# Nanobody variants against a Frankia response regulator

The target is a Frankia response regulator with a CheY-like receiver domain and a winged-helix DNA-binding domain; the sequence used here may cover only one domain. The site considered combines helical surface with adjoining loops.

Target sequence: MLVVDDNEMLRALLGRILCAEGFRVSVAGSVEEALRLDAAAHDVLLIDLRLGGRSGADLIDELRRIDPAVTARCLVLTGAPGLDPVPAGLPVVTKPFTADELVAAVRGVLPADRGHGADRG

Starting nanobody (VHH) sequence: AVQLQASGGGFVQPGGSLRLSCAASGFTFSTYNMGWFRQAPGKEREFVSAIFSKFDFIYYADSVKGRFTISRDNSKNTVYLQMNSLRAEDTATYYCAAAAKLINNGPEDFDYWGQGTQVTVSS

Predicted starting complex, target first:
Amino acid sequence: MLVVDDNEMLRALLGRILCAEGFRVSVAGSVEEALRLDAAAHDVLLIDLRLGGRSGADLIDELRRIDPAVTARCLVLTGAPGLDPVPAGLPVVTKPFTADELVAAVRGVLPADRGHGADRG
Amino acid sequence: AVQLQASGGGFVQPGGSLRLSCAASGFTFSTYNMGWFRQAPGKEREFVSAIFSKFDFIYYADSVKGRFTISRDNSKNTVYLQMNSLRAEDTATYYCAAAAKLINNGPEDFDYWGQGTQVTVSS
Repeated sequence: MLVVDDNEMLRALLGRILCAEGFRVSVAGSVEEALRLDAAAHDVLLIDLRLGGRSGADLIDELRRIDPAVTARCLVLTGAPGLDPVPAGLPVVTKPFTADELVAAVRGVLPADRGHGADRG
Repeated sequence: AVQLQASGGGFVQPGGSLRLSCAASGFTFSTYNMGWFRQAPGKEREFVSAIFSKFDFIYYADSVKGRFTISRDNSKNTVYLQMNSLRAEDTATYYCAAAAKLINNGPEDFDYWGQGTQVTVSS
């Protein structure tokens, strides 16, 4: 999966948390870096809406041009959910959040096989 | 009630060392992220270091990396900042802070604050 956030501390921490949950994590600090890392090829994309003067929505729009199905793999981070334009139909995590809230949101973007490890009681 | 009590500040010559302590009460210490900020007169409060509850993940501001060491002792509900190779620019009031959630390392993202301890590095 790919994490795109311009905050160096948060980017490093999210990478550590998600790696511990079994994900292979790449990190990017900008739209340009995310595109260099072939963002559309990743199975889950965690994208902050504010990327140092550019919008995470711009990245999502560019990725849609490359692969229109990419939006099914995107999870949006925002600190200002009422102010930032959020791409329609994408799941959103509002800052601040706990590690458990983040992991649950990421797993919620994955396909239906994420429930196969749970026994029906 | 939540309390964060910072101590260990003082006067020190350039190149010297100090160890700050922050004793916490009123919340489950082991589940909180702990941080240090500093504020010099006439300047905005700036991030120094954080130690996170998950994996004891540690992050330093570039200006202190390699000179400062953050640590925590969950049995004493205490976070520490070991400050080595101190410089005049490190002169500030140092504040400890606590946050339950992941943050953008800005002061507005922390839930609780200590009253601070003065560090003065005189040349």

All structures and effects on binding described here are computed, not measured. Residues are numbered sequentially along each chain, without an antibody numbering scheme. Each variant is made from, and compared with, the working design, meaning the best binder so far. Initially this is the starting nanobody, which cannot be placed reliably on the target.

## 1. K101Y

The CDR3 mutation K101Y is predicted to be damaging, and the starting sequence remains the working design. An aromatic ring replaces a flexible, positively charged side chain, but neither version has a dependable binding orientation, so contacts cannot explain the difference.

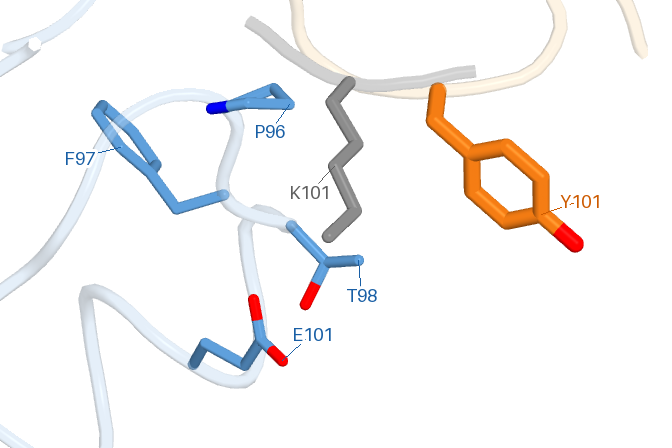
K101Y near target P96, F97, T98 and E101, with the old side chain in gray, the new one in orange and target residues in blue. These views use one predicted model apiece and draw its polar contacts as dashes; only those that persist from model to model count as bonds in the text.

## 2. F55L and I103G

With F55L in CDR2 and I103G in CDR3, the modelled interface improves. The nanobody now takes a defined position, with its L55 against the target's helical residues R16, I17 and A20 and its G103 grazing target L10. Leucine may fit the helix better than a rigid ring, and glycine may relieve crowding, but their contributions cannot be separated. Both mutations are carried forward.

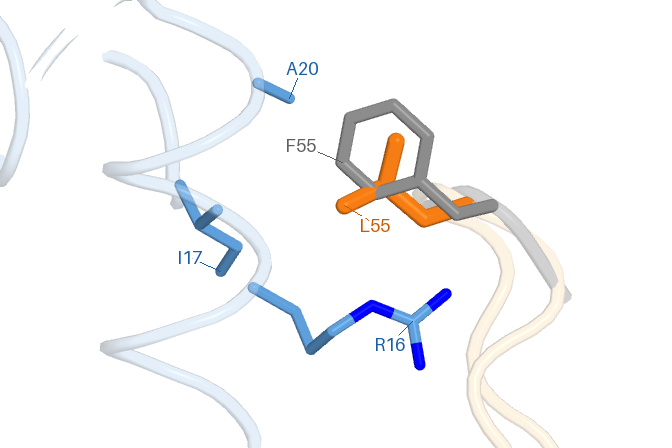
F55L with target R16, I17 and A20.

## 3. G103F and N105M

Combining G103F and N105M in CDR3 makes the modelled interface deteriorate. In the working design, G103 lightly contacts target L10 and N105 rests against target M9; the variant has no reliable placement at all. The larger hydrophobic side chains may be hard to accommodate, although either could be responsible. Neither is kept.

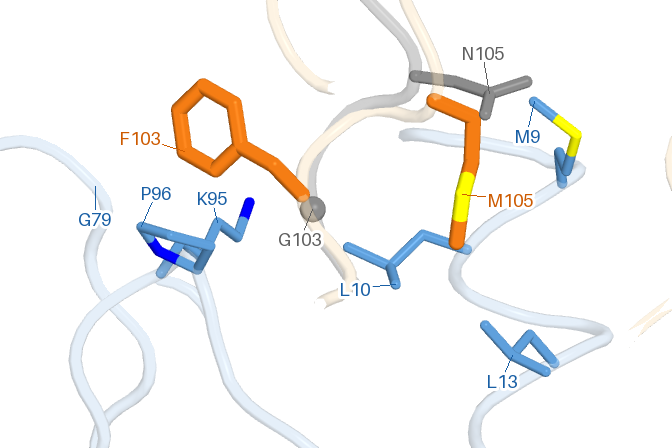
G103F and N105M with target M9, L10, L13, G79, K95 and P96.

## 4. K101Y

K101Y, now made alongside L55 and G103, is predicted to be severely damaging. The binder's lysine lies along target loop residues P96, F97 and T98, whereas with tyrosine the binding orientation becomes uncertain. A slender, flexible chain probably follows this loop more easily than a broad ring does. K101 stays.

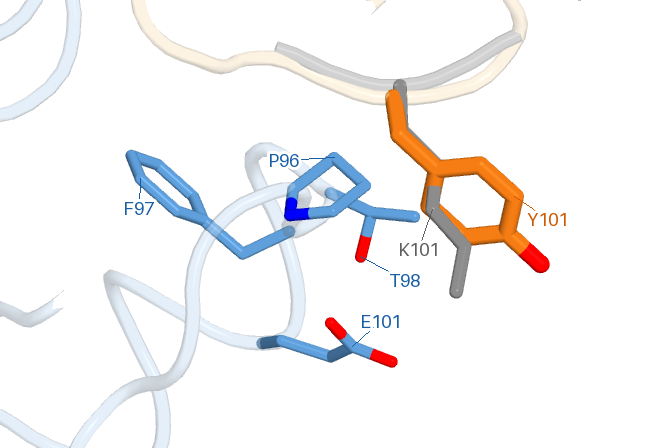
K101Y beside target P96, F97, T98 and E101.

## 5. K101R

Arginine at the same position, K101R, is predicted to be tolerated, with little net change. It preserves the contacts with target P96, F97 and T98, adding a hydrogen bond to the P96 backbone and a salt bridge to target E101. Elsewhere, binder L55 gains a backbone hydrogen bond to target R16 but leaves A20, and binder K54 loses target A99. These gains and losses may offset each other. The working design retains lysine.

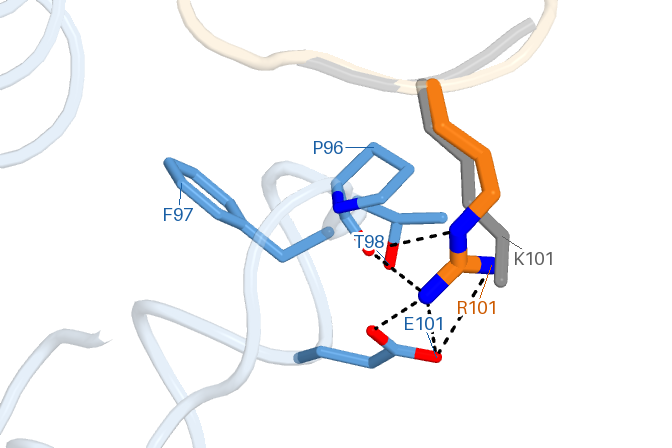
K101R with target P96, F97, T98 and E101.

## 6. K54I

The CDR2 mutation K54I is predicted to be advantageous. Lysine contacts target A99, while isoleucine sits against target I17, and binder L55 gains a backbone hydrogen bond to target R16. A branched hydrocarbon plausibly suits this nonpolar patch better than a charged group that prefers water. I54 joins the working design.

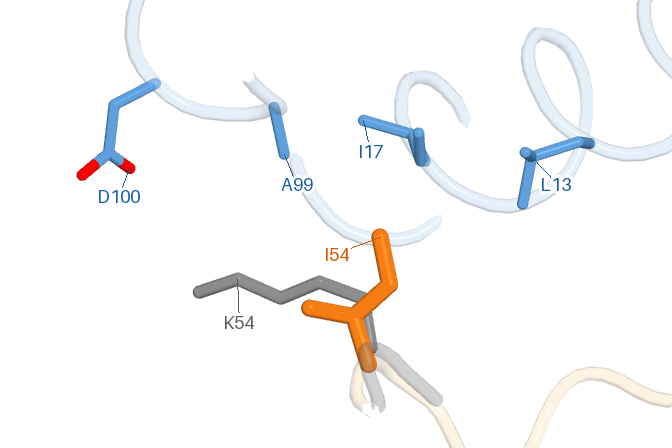
K54I with target L13, I17, A99 and D100.

## 7. K101G and N104S

When K101G and N104S shorten two CDR3 side chains, the modelled interface deteriorates. Glycine retains only glancing contact with target P96 and F97. Binder N104 has a backbone hydrogen bond to target N7 and both hydrogen-bonds to and lies against target K95, whereas serine merely brushes target M9. Binder N105 also shifts from target M9 to N7, and binder F47 meets M9.

Losing the lysine's fit along the loop is a plausible cost, but neither mutation is tested alone. Both are discarded.

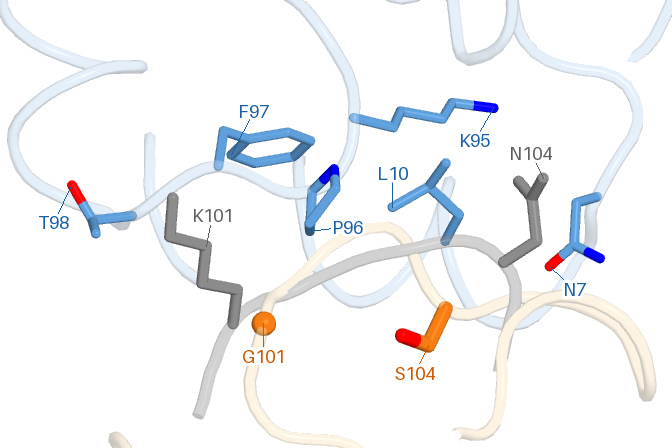
K101G and N104S with target N7, L10, K95, P96, F97 and T98.

## 8. F52W and Y59A

Together, F52W and Y59A in CDR2 are predicted to be strongly damaging. Binder F52 spans target M9 and L13, but tryptophan keeps only L13. Binder Y59 covers target E8 and M9 and hydrogen-bonds to E8, but alanine keeps only M9.

Other changes evidently fail to compensate: binder F47 reaches target M9, binder N104 gains a hydrogen bond to target N7, and binder D62 is no longer near the like-charged target E8. The original aromatic pair seems to match this helix better, though the loss cannot be assigned to one position. The working design is unchanged.

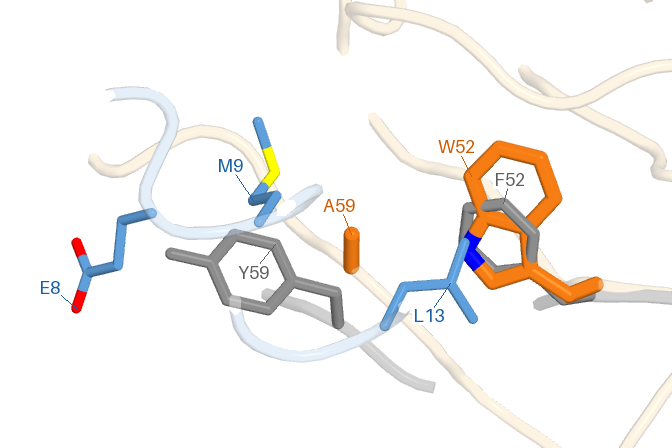
F52W and Y59A with target E8, M9 and L13.

## 9. N104G

With N104G in CDR3, the modelled interface improves greatly. Glycine gives up the asparagine's hydrogen bonds to target N7 and K95 and only skims target N7 and M9. Its binder neighbour N105, however, gains a hydrogen bond to N7. Having no side chain, glycine may permit a closer approach or a backbone turn that positions N105 better. A residue's own contacts can thus be a poor guide to its value. G104 is carried forward.

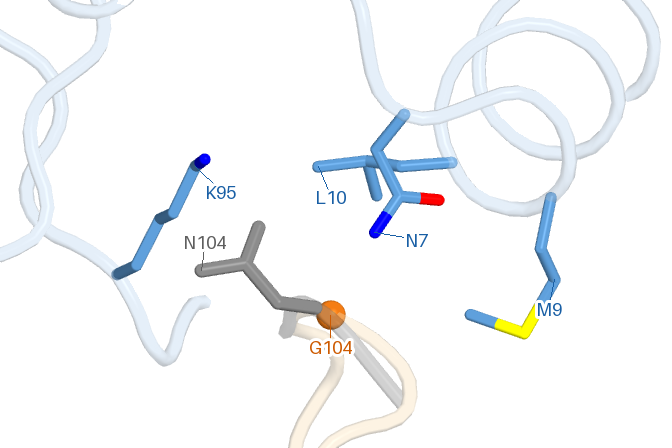
N104G with target N7, M9, L10 and K95.

## 10. F52L

The single mutation F52L is predicted to be highly damaging. Phenylalanine lies across target M9 and L13, and with leucine the nanobody can no longer be positioned with confidence. Hydrophobicity alone appears insufficient here; the ring's reach and flat face probably matter. F52 is retained.

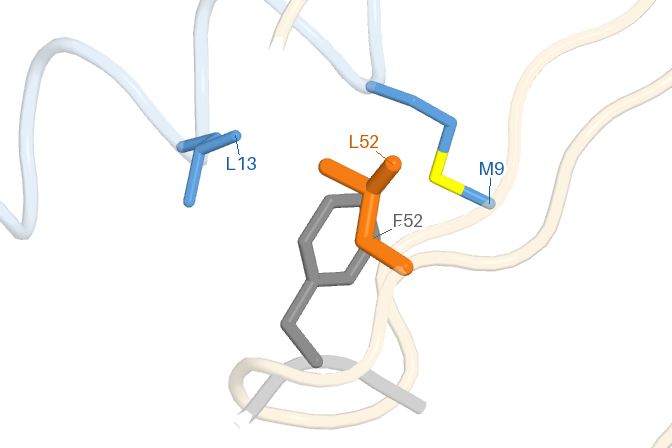
F52L with target M9 and L13.

## 11. G103V

On introducing G103V, the modelled interface deteriorates sharply. Glycine has marginal contact with target M9 and L10, while valine settles against target P96, and binder I54 loses its contact with target I17. The branched side chain may shift the binder enough to disturb CDR2. This agrees with the poorer predictions for designs bearing isoleucine or phenylalanine here, although those comparisons involve a second mutation. G103 stays.

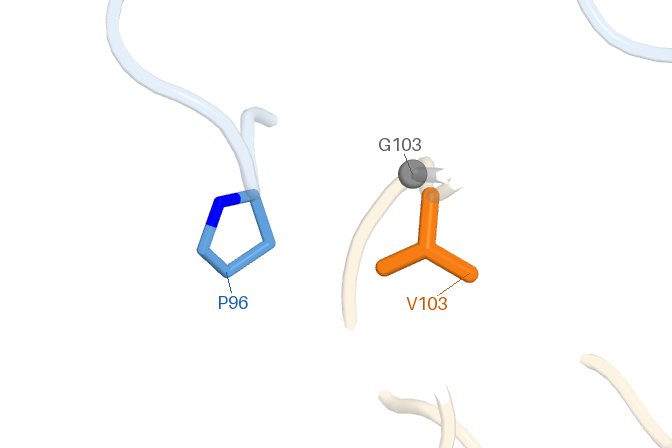
G103V with target P96.

## 12. A100K and F110Y

The CDR3 pair A100K and F110Y leaves the modelled interface essentially unchanged. Neither position makes persistent contact with the target before or after, which probably explains why an added charge and hydroxyl are tolerated. The pair is not adopted.

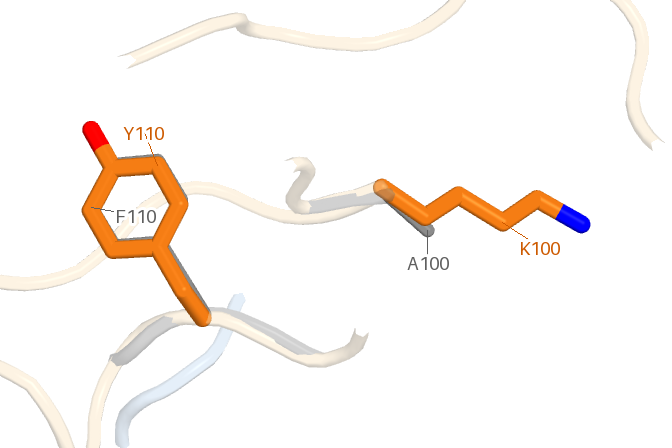
A100K and F110Y, with no target residue close enough to be drawn.

## 13. N105H

N105H is predicted to be damaging. Histidine maintains the contact with target M9 but lacks the asparagine's hydrogen bond to target N7. Binder Y59 also stops resting against target E8, although the potentially repulsive approach of binder D62 to E8 disappears. The compact amide likely offers a hydrogen-bonding geometry that the larger ring cannot reproduce. The working design keeps N105.

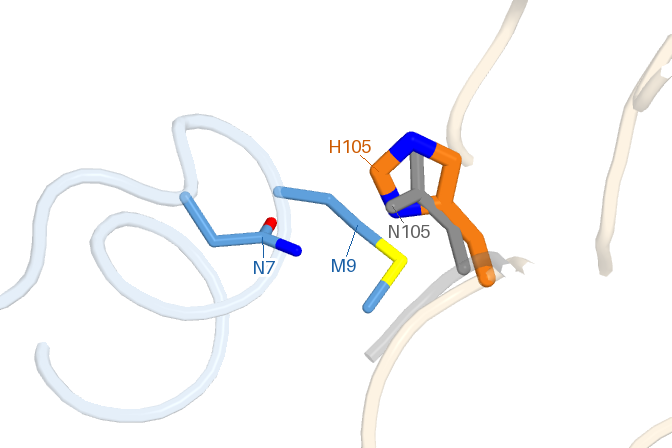
N105H with target N7 and M9.

## 14. G104A

G104A adds a methyl group, and the modelled interface deteriorates markedly. The glycine's light contacts with target N7 and M9 give way to no lasting contact, and binder N105 loses both its hydrogen bond to N7 and its contact with M9. This supports the inference that glycine allows a loop shape that presents N105 to the target. Alanine is not kept.

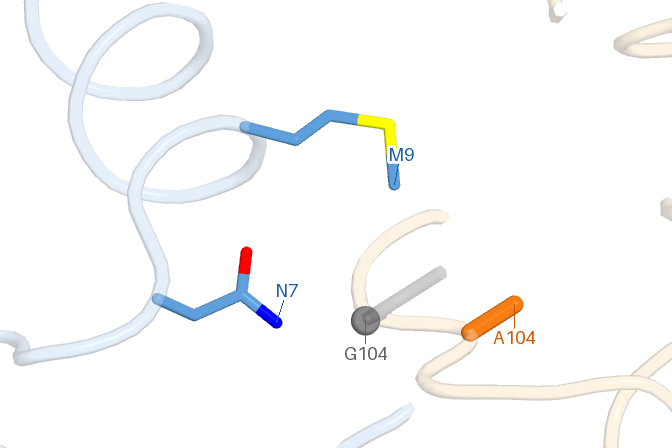
G104A with target N7 and M9.

## 15. L55G and Y59F

The variant carrying L55G and Y59F in CDR2 is predicted to be very damaging. Glycine preserves the backbone hydrogen bond to target R16 but loses the leucine's side-chain contacts with R16 and I17. Phenylalanine still covers target E8 and M9 but has no hydroxyl to bond with E8. Either loss, or both, could account for the result, and neither mutation is carried forward.

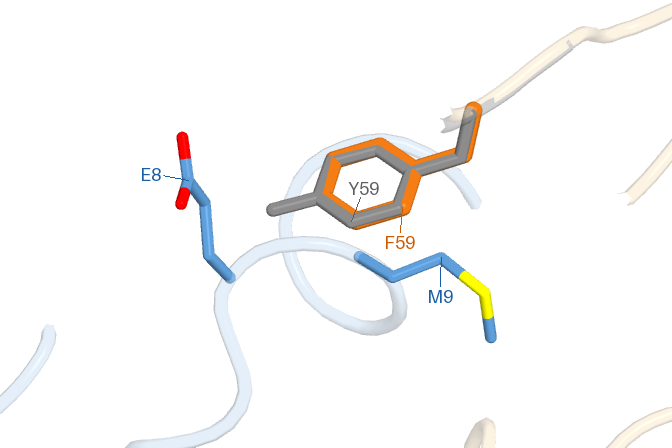
Y59F with target E8 and M9.

## The final design and what the target favors

The best design overall carries K54I, F55L, I103G and N104G. Its modelled interface is greatly improved over the start and is predicted with moderate confidence.

Final sequence: AVQLQASGGGFVQPGGSLRLSCAASGFTFSTYNMGWFRQAPGKEREFVSAIFSILDFIYYADSVKGRFTISRDNSKNTVYLQMNSLRAEDTATYYCAAAAKLGGNGPEDFDYWGQGTQVTVSS

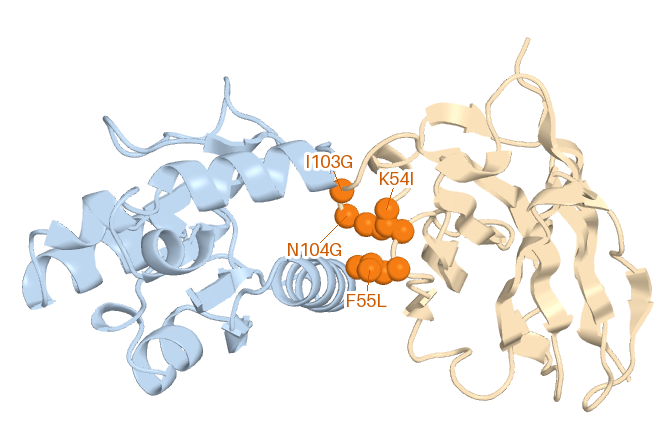
The whole final complex, with the target in pale blue, the binder in pale orange and side chains that differ from the start as orange spheres.

Along the target helix running from E8 to A20, the predictions favor a largely hydrophobic CDR2. Binder F52 spans target M9 and L13, and binder F57, which is never varied, lies against target A12, L13 and R16. The binder's aliphatic I54 and L55 meet target I17, with L55 also engaging R16. Binder Y59 supplies a ring and a hydrogen bond to target E8. The evidence for positions 55 and 59 comes only from paired mutations, and the like-charge approach of framework D62 to target E8 is not tested directly.

In CDR3, the predictions favor a long, positively charged side chain at position 101, either lysine or arginine, running along target P96 to T98. In the final model, binder K101 also forms a salt bridge with target E101. Binder L102, likewise never varied, contacts target L13, F97 and A99 and shares a backbone-to-backbone hydrogen bond with F97. Glycine is preferred at binder positions 103 and 104, followed by an asparagine at 105 that can hydrogen-bond to target N7.

The predictions argue against leucine at binder position 52, lysine at 54, tyrosine at 101 and histidine at 105, and against trimming L55 and Y59 together. They also strongly disfavor even small side chains at 103 and 104, where room for the backbone appears to matter more than added contact.